Scientist: The target is shikimate kinase from Acidimicrobiales, an enzyme that phosphorylates shikimate. The site is a stretch of helices and loops that includes the phosphate-binding loop, and our design is a 68-residue minibinder.

Target sequence: MKENIVLTGFMGTGKSVVGRKLSDLLHMDFLDTDEEIEKQHGPIEEIFRIHGEQFFRECEKEISQRLSNYANTVIATGGGLMINKQNADLLSSSGRVFCLNASLEEIINRLDRSEGISVRPLLHSEDKLSTMKALLEERKMYYEKFEQVLTDGKSATVVAEEIYNRINNDDI

Starting binder: QRRIRRAIERLEDAFFEFRDFFIDLLRFASSNGNGSDGESLGQAIRDEFQSFRERFERRFERILEEAQ

Modelled complex:
């Protein structure tokens, strides 16, 4: 029975893309926690509007508890899910955790280049950029304890192969 | 057919990255908003998230229609 592989990290680091590629390399199942929540409860922005943030946090707790009992699964975790200590402890106990890391510049470049879909309405001011910087700094303390994988200048395929090699070379 | 599959994959990858981004922004707005400013920021993020999802769905449908 193989333990799980858990991917966490800042937004824009490619957790789901890398996770899917990694699961193919490892011949493991793949799940994205936000996708699973949406399958069960509908669009996340509607969850926040109708039921509020606390309900969404309970959904994150429920999926974390459930997935911690899985095996042989690559789990991509939603933005900020792992800052909750209980969620982090549950998923860390189920397998090896990797934190995908990227510079703010790289994150912005990735978000601006996606398939004709833009976040410029959200990033149209220096106050929004300052907010992103503050968010990344706040998250650093929660993420620094996990094994780091730097993604700057790397394709999702290269990142997935790097993680694959770490897993196999460590004979875990 | 392979080109269509890759276009869909890239679009879905972008959607997952932006969804992740919106969720973390919503969490941040809740933690740092006070009173009407926090609620106003949260509402703006939810509206943009919904608009983004609608644009993603339209783009996805167009790719599938072009494959027909």
């Amino acid at each position: 029975m193989k333990e799980n592989i858990v991917l966490t990290g800042f937004m824009g680091t490619g957790k789901s893309v890398v996770g899917r590629k990694l699961s193919d390399l490892l011949h493991m199942d793949f799940l994205d926690t936000d996708e699973e929540i949406e399958k069960q409860h509908g669009p996340i922005e509607e969850i926040f509007r109708i039921h509020g943030e606390q309900f969404f946090r309970e959904c994150e707790k429920e999926i974390s508890q459930r997935l911690s009992n899985y095996a042989n699964t690559v789990i991509a975790t939603g933005g900020g899910l792992m800052i909750n200590k209980q969620n982090a402890d549950l998923l860390s106990s189920s397998g090896r955790v990797f934190c995908l890391n990227a510079s703010l510049e790289e994150i912005i470049n990735r978000l601006d280049r996606s398939e004709g879909i833009s976040v410029r309405p959200l990033l149209h001011s220096e106050d929004k950029l300052s907010t992103m910087k503050a968010l990344l700094e706040e998250r650093k303390m929660y993420y620094e304890k996990f094994e780091q994988v730097l993604t700057d200048g790397k394709s999702a395929t290269v990142v997935a192969e790097e993680i694959y090699n770490r897993i196999n070379n460590d004979d875990i | 057919q392979r080109r269509i599959r890759r276009a869909i994959e890239r679009l879905e990858d972008a959607f997952f990255e932006f969804r992740d981004f919106f969720i973390d922004l919503l969490r941040f707005a809740s933690s740092n908003g006070n009173g009407s400013d926090g609620e106003s920021l949260g509402q703006a993020i939810r509206d943009e998230f919904q608009s983004f999802r609608e644009r993603f769905e339209r783009r996805f449908e167009r790719i599938l229609e072009e494959a027909q």

Colleague: The binder's first helix supplies most of the contacts, helped by its second. All structures and binding effects here are computed, not measured in a laboratory.

Scientist: Each mutant builds on the current lead, initially the starting design. Is R19N, D24E, R27E, N32K predicted to be stronger, weaker or unchanged?

Colleague: Much weaker. In the lead, R19 forms salt bridges with target D32, E35 and E38, which neutral asparagine cannot do. D24 pairs with target R139, and R27 with target E60. The mutant has no reliable modelled position, so its contacts are unknown.

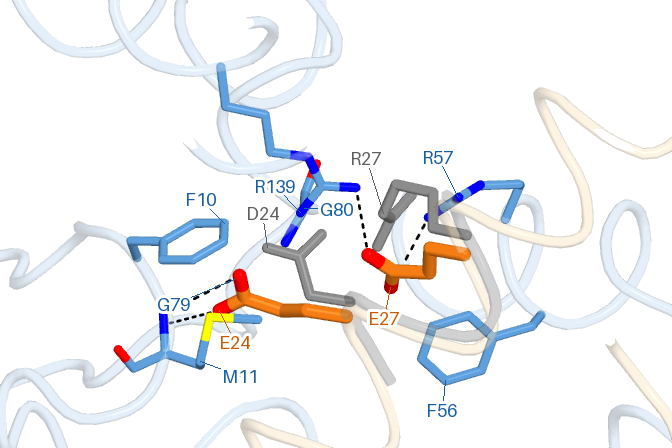
R27E and D24E near target R57, G79 and R139, with old side chains gray, new ones orange and target residues blue. These views use one predicted model apiece and draw its polar contacts as dashes; some don't hold up in repeat predictions, and the text doesn't count them.

Scientist: True or false: F16A, F18Q, F28Y, F49N is predicted to bind less tightly than the current lead.

Colleague: True. Y28 still lies against target T131, A134 and L135, but the other substitutions remove aromatic rings. A16 only grazes target S16, Q18 trades some contacts for a hydrogen bond to target L111's backbone, and N49 hydrogen-bonds to target E45 while losing target I44. Reduced packing may be the cost.

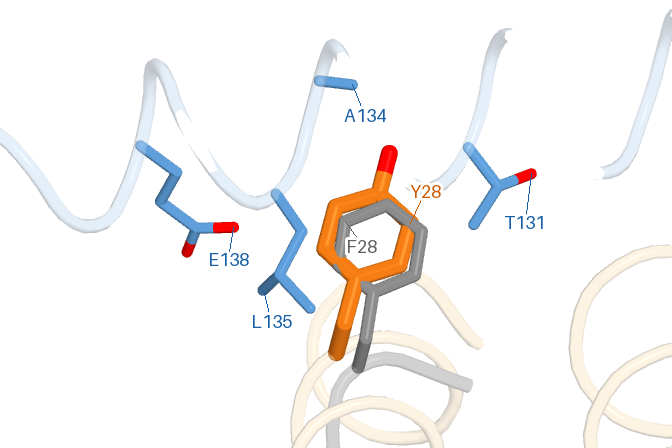
F28Y beside target T131, A134 and L135.

Scientist: Does F21K, S30K, F52I, R53F raise, lower or preserve predicted binding?

Colleague: It lowers it sharply, leaving no dependable placement. F21 sits among target M11, L111, V119, L122 and M132, greasy surroundings that probably suit lysine poorly. R53F also removes the charge that pairs with target E38 and E45.

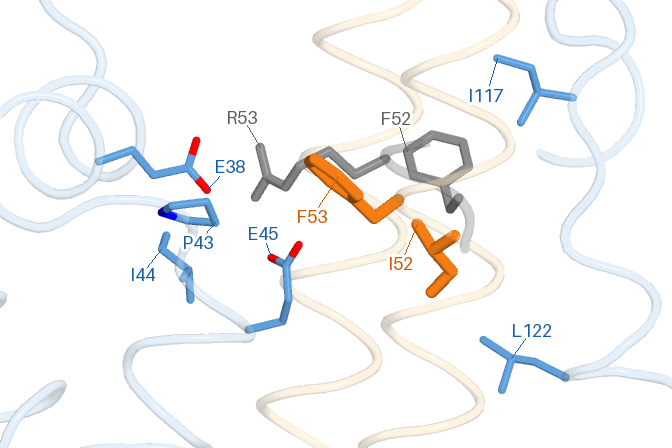
R53F and F52I, overlaid on the earlier design's pose, with target E38, E45 and I117.

Scientist: Where does the prediction put E9Q with R27S: stronger, weaker or unchanged?

Colleague: Stronger, and it becomes the current lead. R27 reaches target E60 but sits close to the positive target R57 and R139. Serine instead hydrogen-bonds to target E53 and R57, plausibly relieving repulsion. Q9 also gains contact with target R20, so either substitution could contribute.

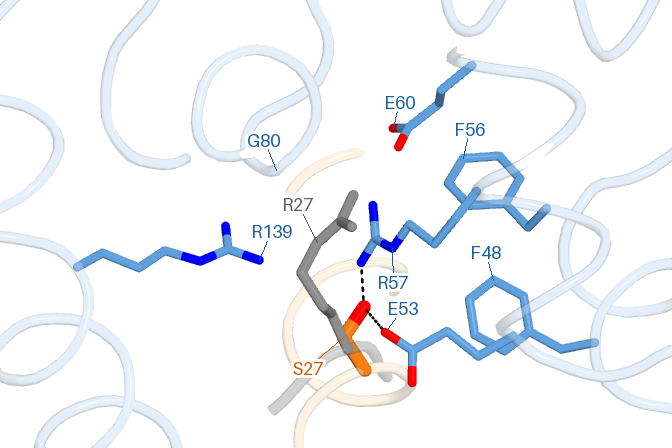
R27S near target E53, R57, E60 and R139.

Scientist: True or false: E17D with R46K should bind less tightly than the current lead.

Colleague: True, by a large predicted margin, and with no credible bound arrangement. E17 hydrogen-bonds to the backbone of target G12 and G14 in the phosphate-binding loop, which shorter aspartate may not reach. R46 rests against target F48 and R49, where lysine would lack its flat guanidinium group. The effects can't be separated.

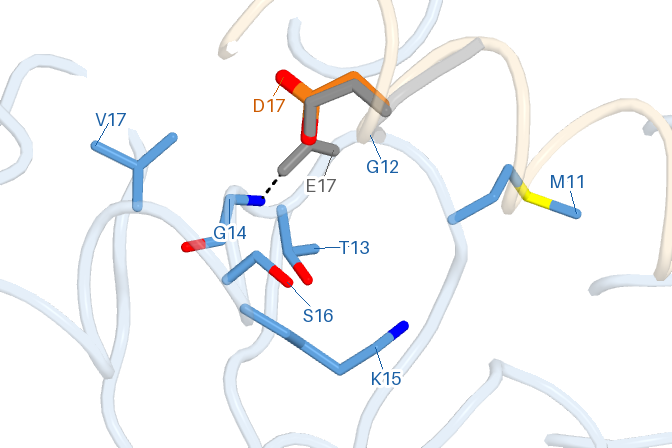
E17D beside target G12, G14 and K15.

Scientist: Would F18E with Q50K raise, lower or preserve binding?

Colleague: It raises predicted binding, and both carry forward. F18 touches target L111, S114, I117 and V119, whereas glutamate keeps only V119. Position 50 skims target E45 and E46 either way, though lysine complements their charge. Binder E17 gains a hydrogen bond to target K15's backbone, but the contacts don't fully explain the improvement.

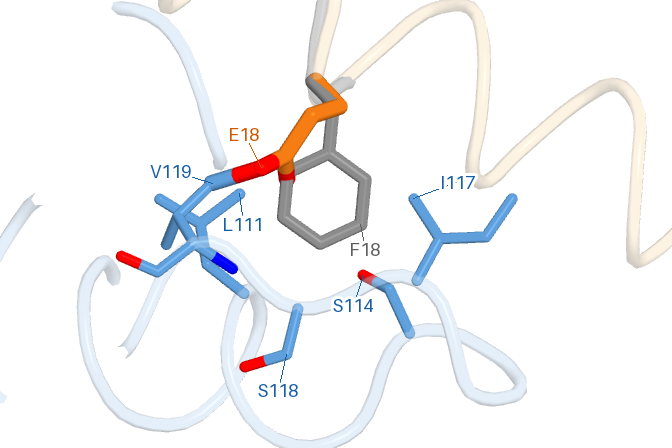
F18E with target L111, S114, I117 and V119.

Scientist: Stronger, weaker or no change for D20N, L25A, L26Y, R53A?

Colleague: Predicted far weaker, with no trustworthy fit. The substitutions neutralize D20, which pairs with target K15, and R53, which pairs with target E38 and E45. They also alter the leucines touching target T131 and F48. Losing those salt bridges together may be costly.

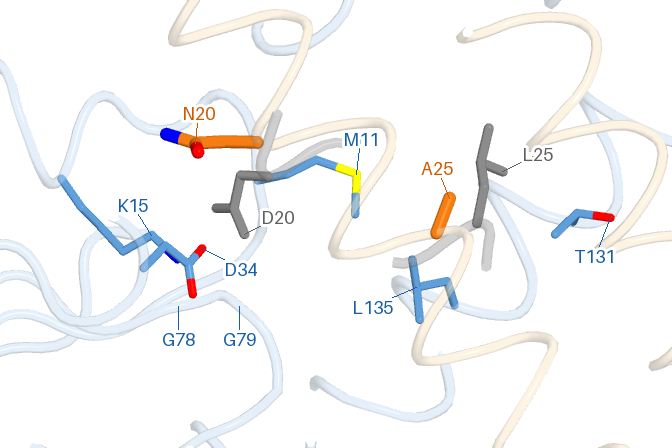
D20N and L25A near target K15, D34 and T131.

Scientist: True or false: I23T with R46L is expected to bind less tightly than the current lead.

Colleague: True. I23 nestles against target D34, I44 and F56, which the smaller threonine only brushes. L46 keeps target F48 and R49 and adds target E45, but has no charge. Binder S27 also loses its hydrogen bond to target E53. Neither substitution can be singled out.

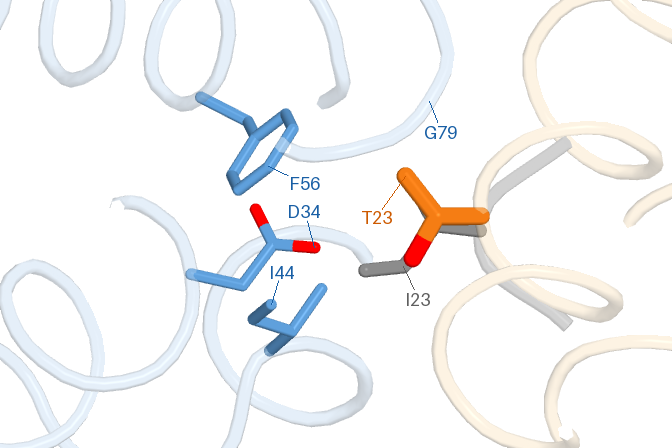
I23T with target D34, I44 and F56.

Scientist: Does D20W, S27H, F28H, F49Y raise, lower or preserve predicted binding?

Colleague: It lowers it greatly, and the binder can't be placed with confidence. D20 lies against target K15 and the G79 backbone, where tryptophan may be too bulky. Histidine could likewise crowd S27's place beside target R57. The rings touching target T131 and I44 change too.

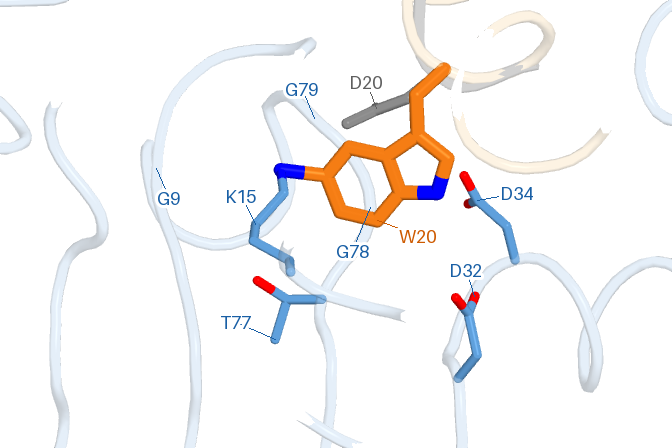
D20W among target K15, D34, G78 and G79.

Scientist: Which bin for F21M, I23T, S31R, F52V: stronger, weaker or unchanged?

Colleague: Predicted stronger, and all four enter the current lead. R31 forms a salt bridge with target E138, where serine had no steady contact. Flexible M21 keeps target M11, V119 and L122, gaining L111 while losing L123 and M132. T23 retains target F56, and V52 largely withdraws from target I117. The new charge pair and repacking may both help. I23T also appears in a weaker mutant, so its own effect is unclear.

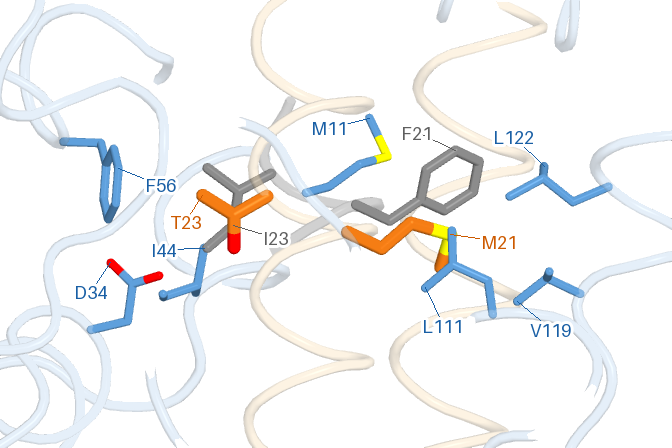
F21M and I23T with target M11, F56, L111, V119 and L122.

Scientist: True or false: D20S, L26M, F49L, F56Y has weaker predicted binding than the current lead.

Colleague: False; it is roughly equal, so the lead stays. S20 loses the salt bridge to target K15, but also removes a negative charge near target D34, which may compensate. M26 keeps target F48, L49 keeps target E45, and Y56 loses its hold on target I117.

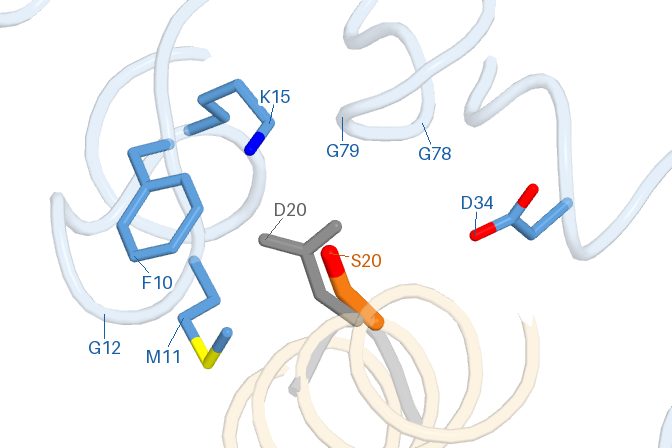
D20S near target K15, D34 and G79.

Scientist: Do A14E and F28Y together raise, lower or preserve binding?

Colleague: They preserve it in the prediction, and aren't kept. E14 gives up alanine's contact with target E115. Y28 covers target T131, A134 and L135 just as phenylalanine does, suggesting room for the hydroxyl.

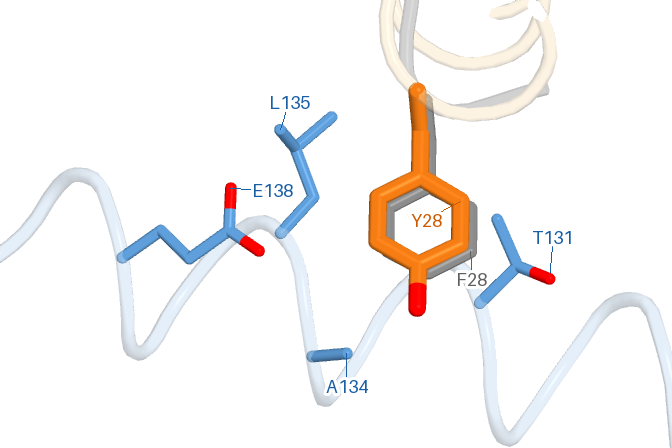
F28Y with target T131, A134, L135 and E138.

Scientist: Is D20E, R46L, F49N, R59E modelled as stronger, weaker or unchanged?

Colleague: Much weaker. E20 keeps its bonds to target K15 and G79, but L46 loses target F48 and N49 loses target I44. E59 forfeits arginine's salt bridge and backbone hydrogen bond with target E115. That charge reversal and the lost packing are plausible causes.

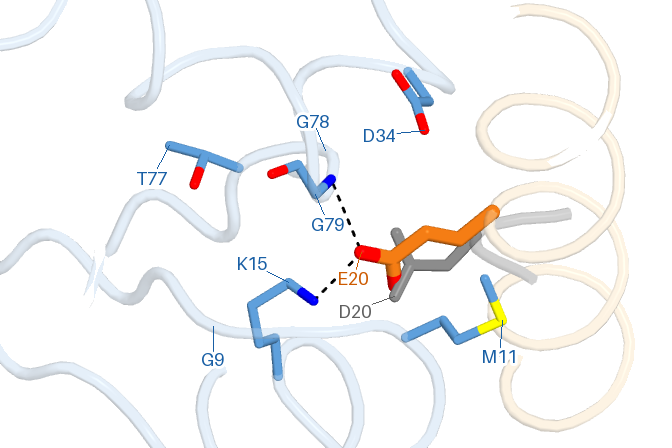
D20E with target M11, K15 and G79.

Scientist: True or false: S51E with R55K is predicted to bind less tightly than the current lead.

Colleague: False; it is about the same, and the lead stands. Position 51 has no steady target contact either way, and K55 loses only a glancing touch on target I117. Both seem peripheral.

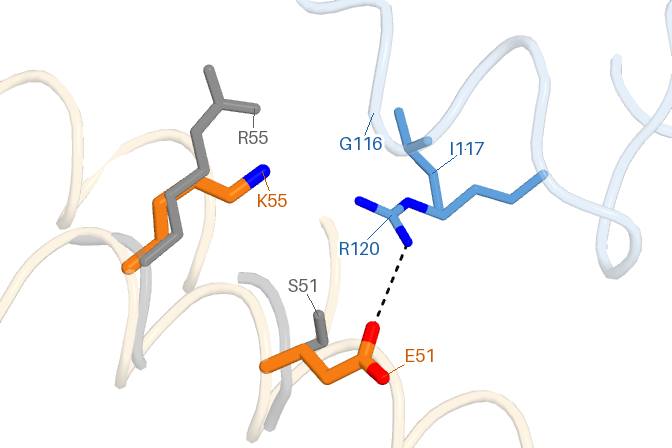
R55K and S51E with target G116, I117 and R120.

Scientist: Does E17G with E18R raise, lower or preserve predicted binding?

Colleague: It preserves it, so the lead is unchanged. G17 abandons the hydrogen bonds to the backbone of target G14, K15 and S16, while R18 gains one to target S114's backbone. These may offset each other. Since glycine is tolerated here, lost reach alone is a doubtful explanation for the E17D mutant.

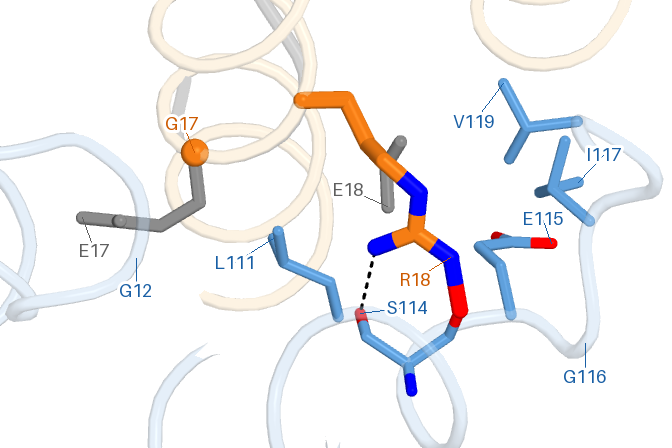
E18R and E17G with target G12, S114 and V119.

Scientist: Stronger, weaker or no change for Q9Y, E12G, R19Y, S27G?

Colleague: Far weaker, as predicted. Y9 still touches target R20, but G12 loses a salt bridge to it. Y19 keeps some packing without arginine's bridges to target D32, E35 and E38, and G27 loses the hydrogen bond to target R57. Lost charge pairing probably matters, and glycines can also destabilize a helix.

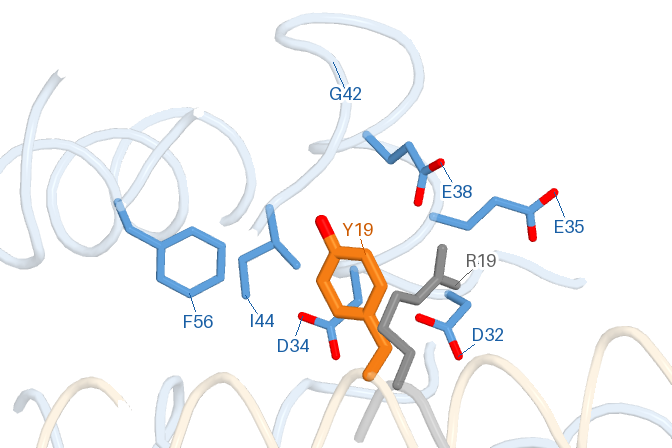
R19Y beside target D32, E35 and E38.

Scientist: Which design is best overall?

Colleague: The one carrying E9Q, F18E, F21M, I23T, R27S, S31R, Q50K and F52V. It is predicted to bind far better than the start, with a confidently modelled interface.

Final binder: QRRIRRAIQRLEDAFFEERDMFTDLLSFASRNGNGSDGESLGQAIRDEFKSVRERFERRFERILEEAQ

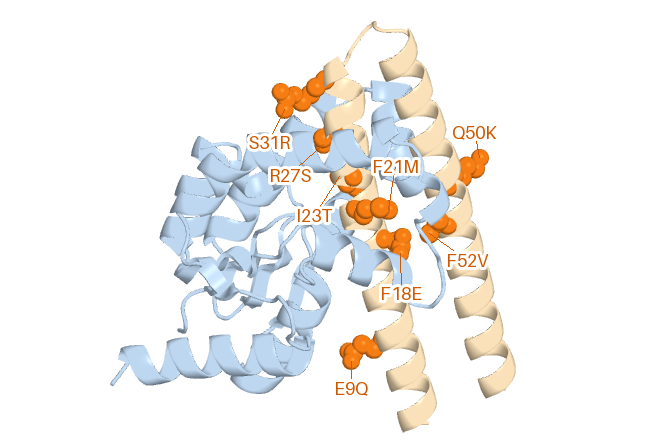
The final complex, with the target pale blue, the binder pale orange and side chains that differ from the start as orange spheres.

Scientist: So what does this target want from a binder?

Colleague: The predictions favor matched charges around a hydrophobic patch, though grouped substitutions make individual assignments tentative. Binder arginines at 19 and 53 face the target's acidic D32, E35, E38 and E45, and those at 31 and 59 pair with target E138 and E115. Binder acids at 12 and 13 meet target R20, and D24 meets target R139.

Position 21 suits a hydrophobic side chain against target M11, V119 and L122. Position 28 takes phenylalanine or tyrosine over target L135, while R46 and a nonpolar residue at 49 cover the surface around target E45 and F48. The better designs have aspartate or serine at 20, beside target K15, and serine at 27, beside target R57. E17 engages the phosphate-binding loop but appears replaceable, and 18 needn't be aromatic.

The changes to avoid, all seen in mutants predicted to be weaker, are neutralizing 19 or 53, replacing R46, reversing the charge at 59, putting lysine at 21, and adding bulk at 20.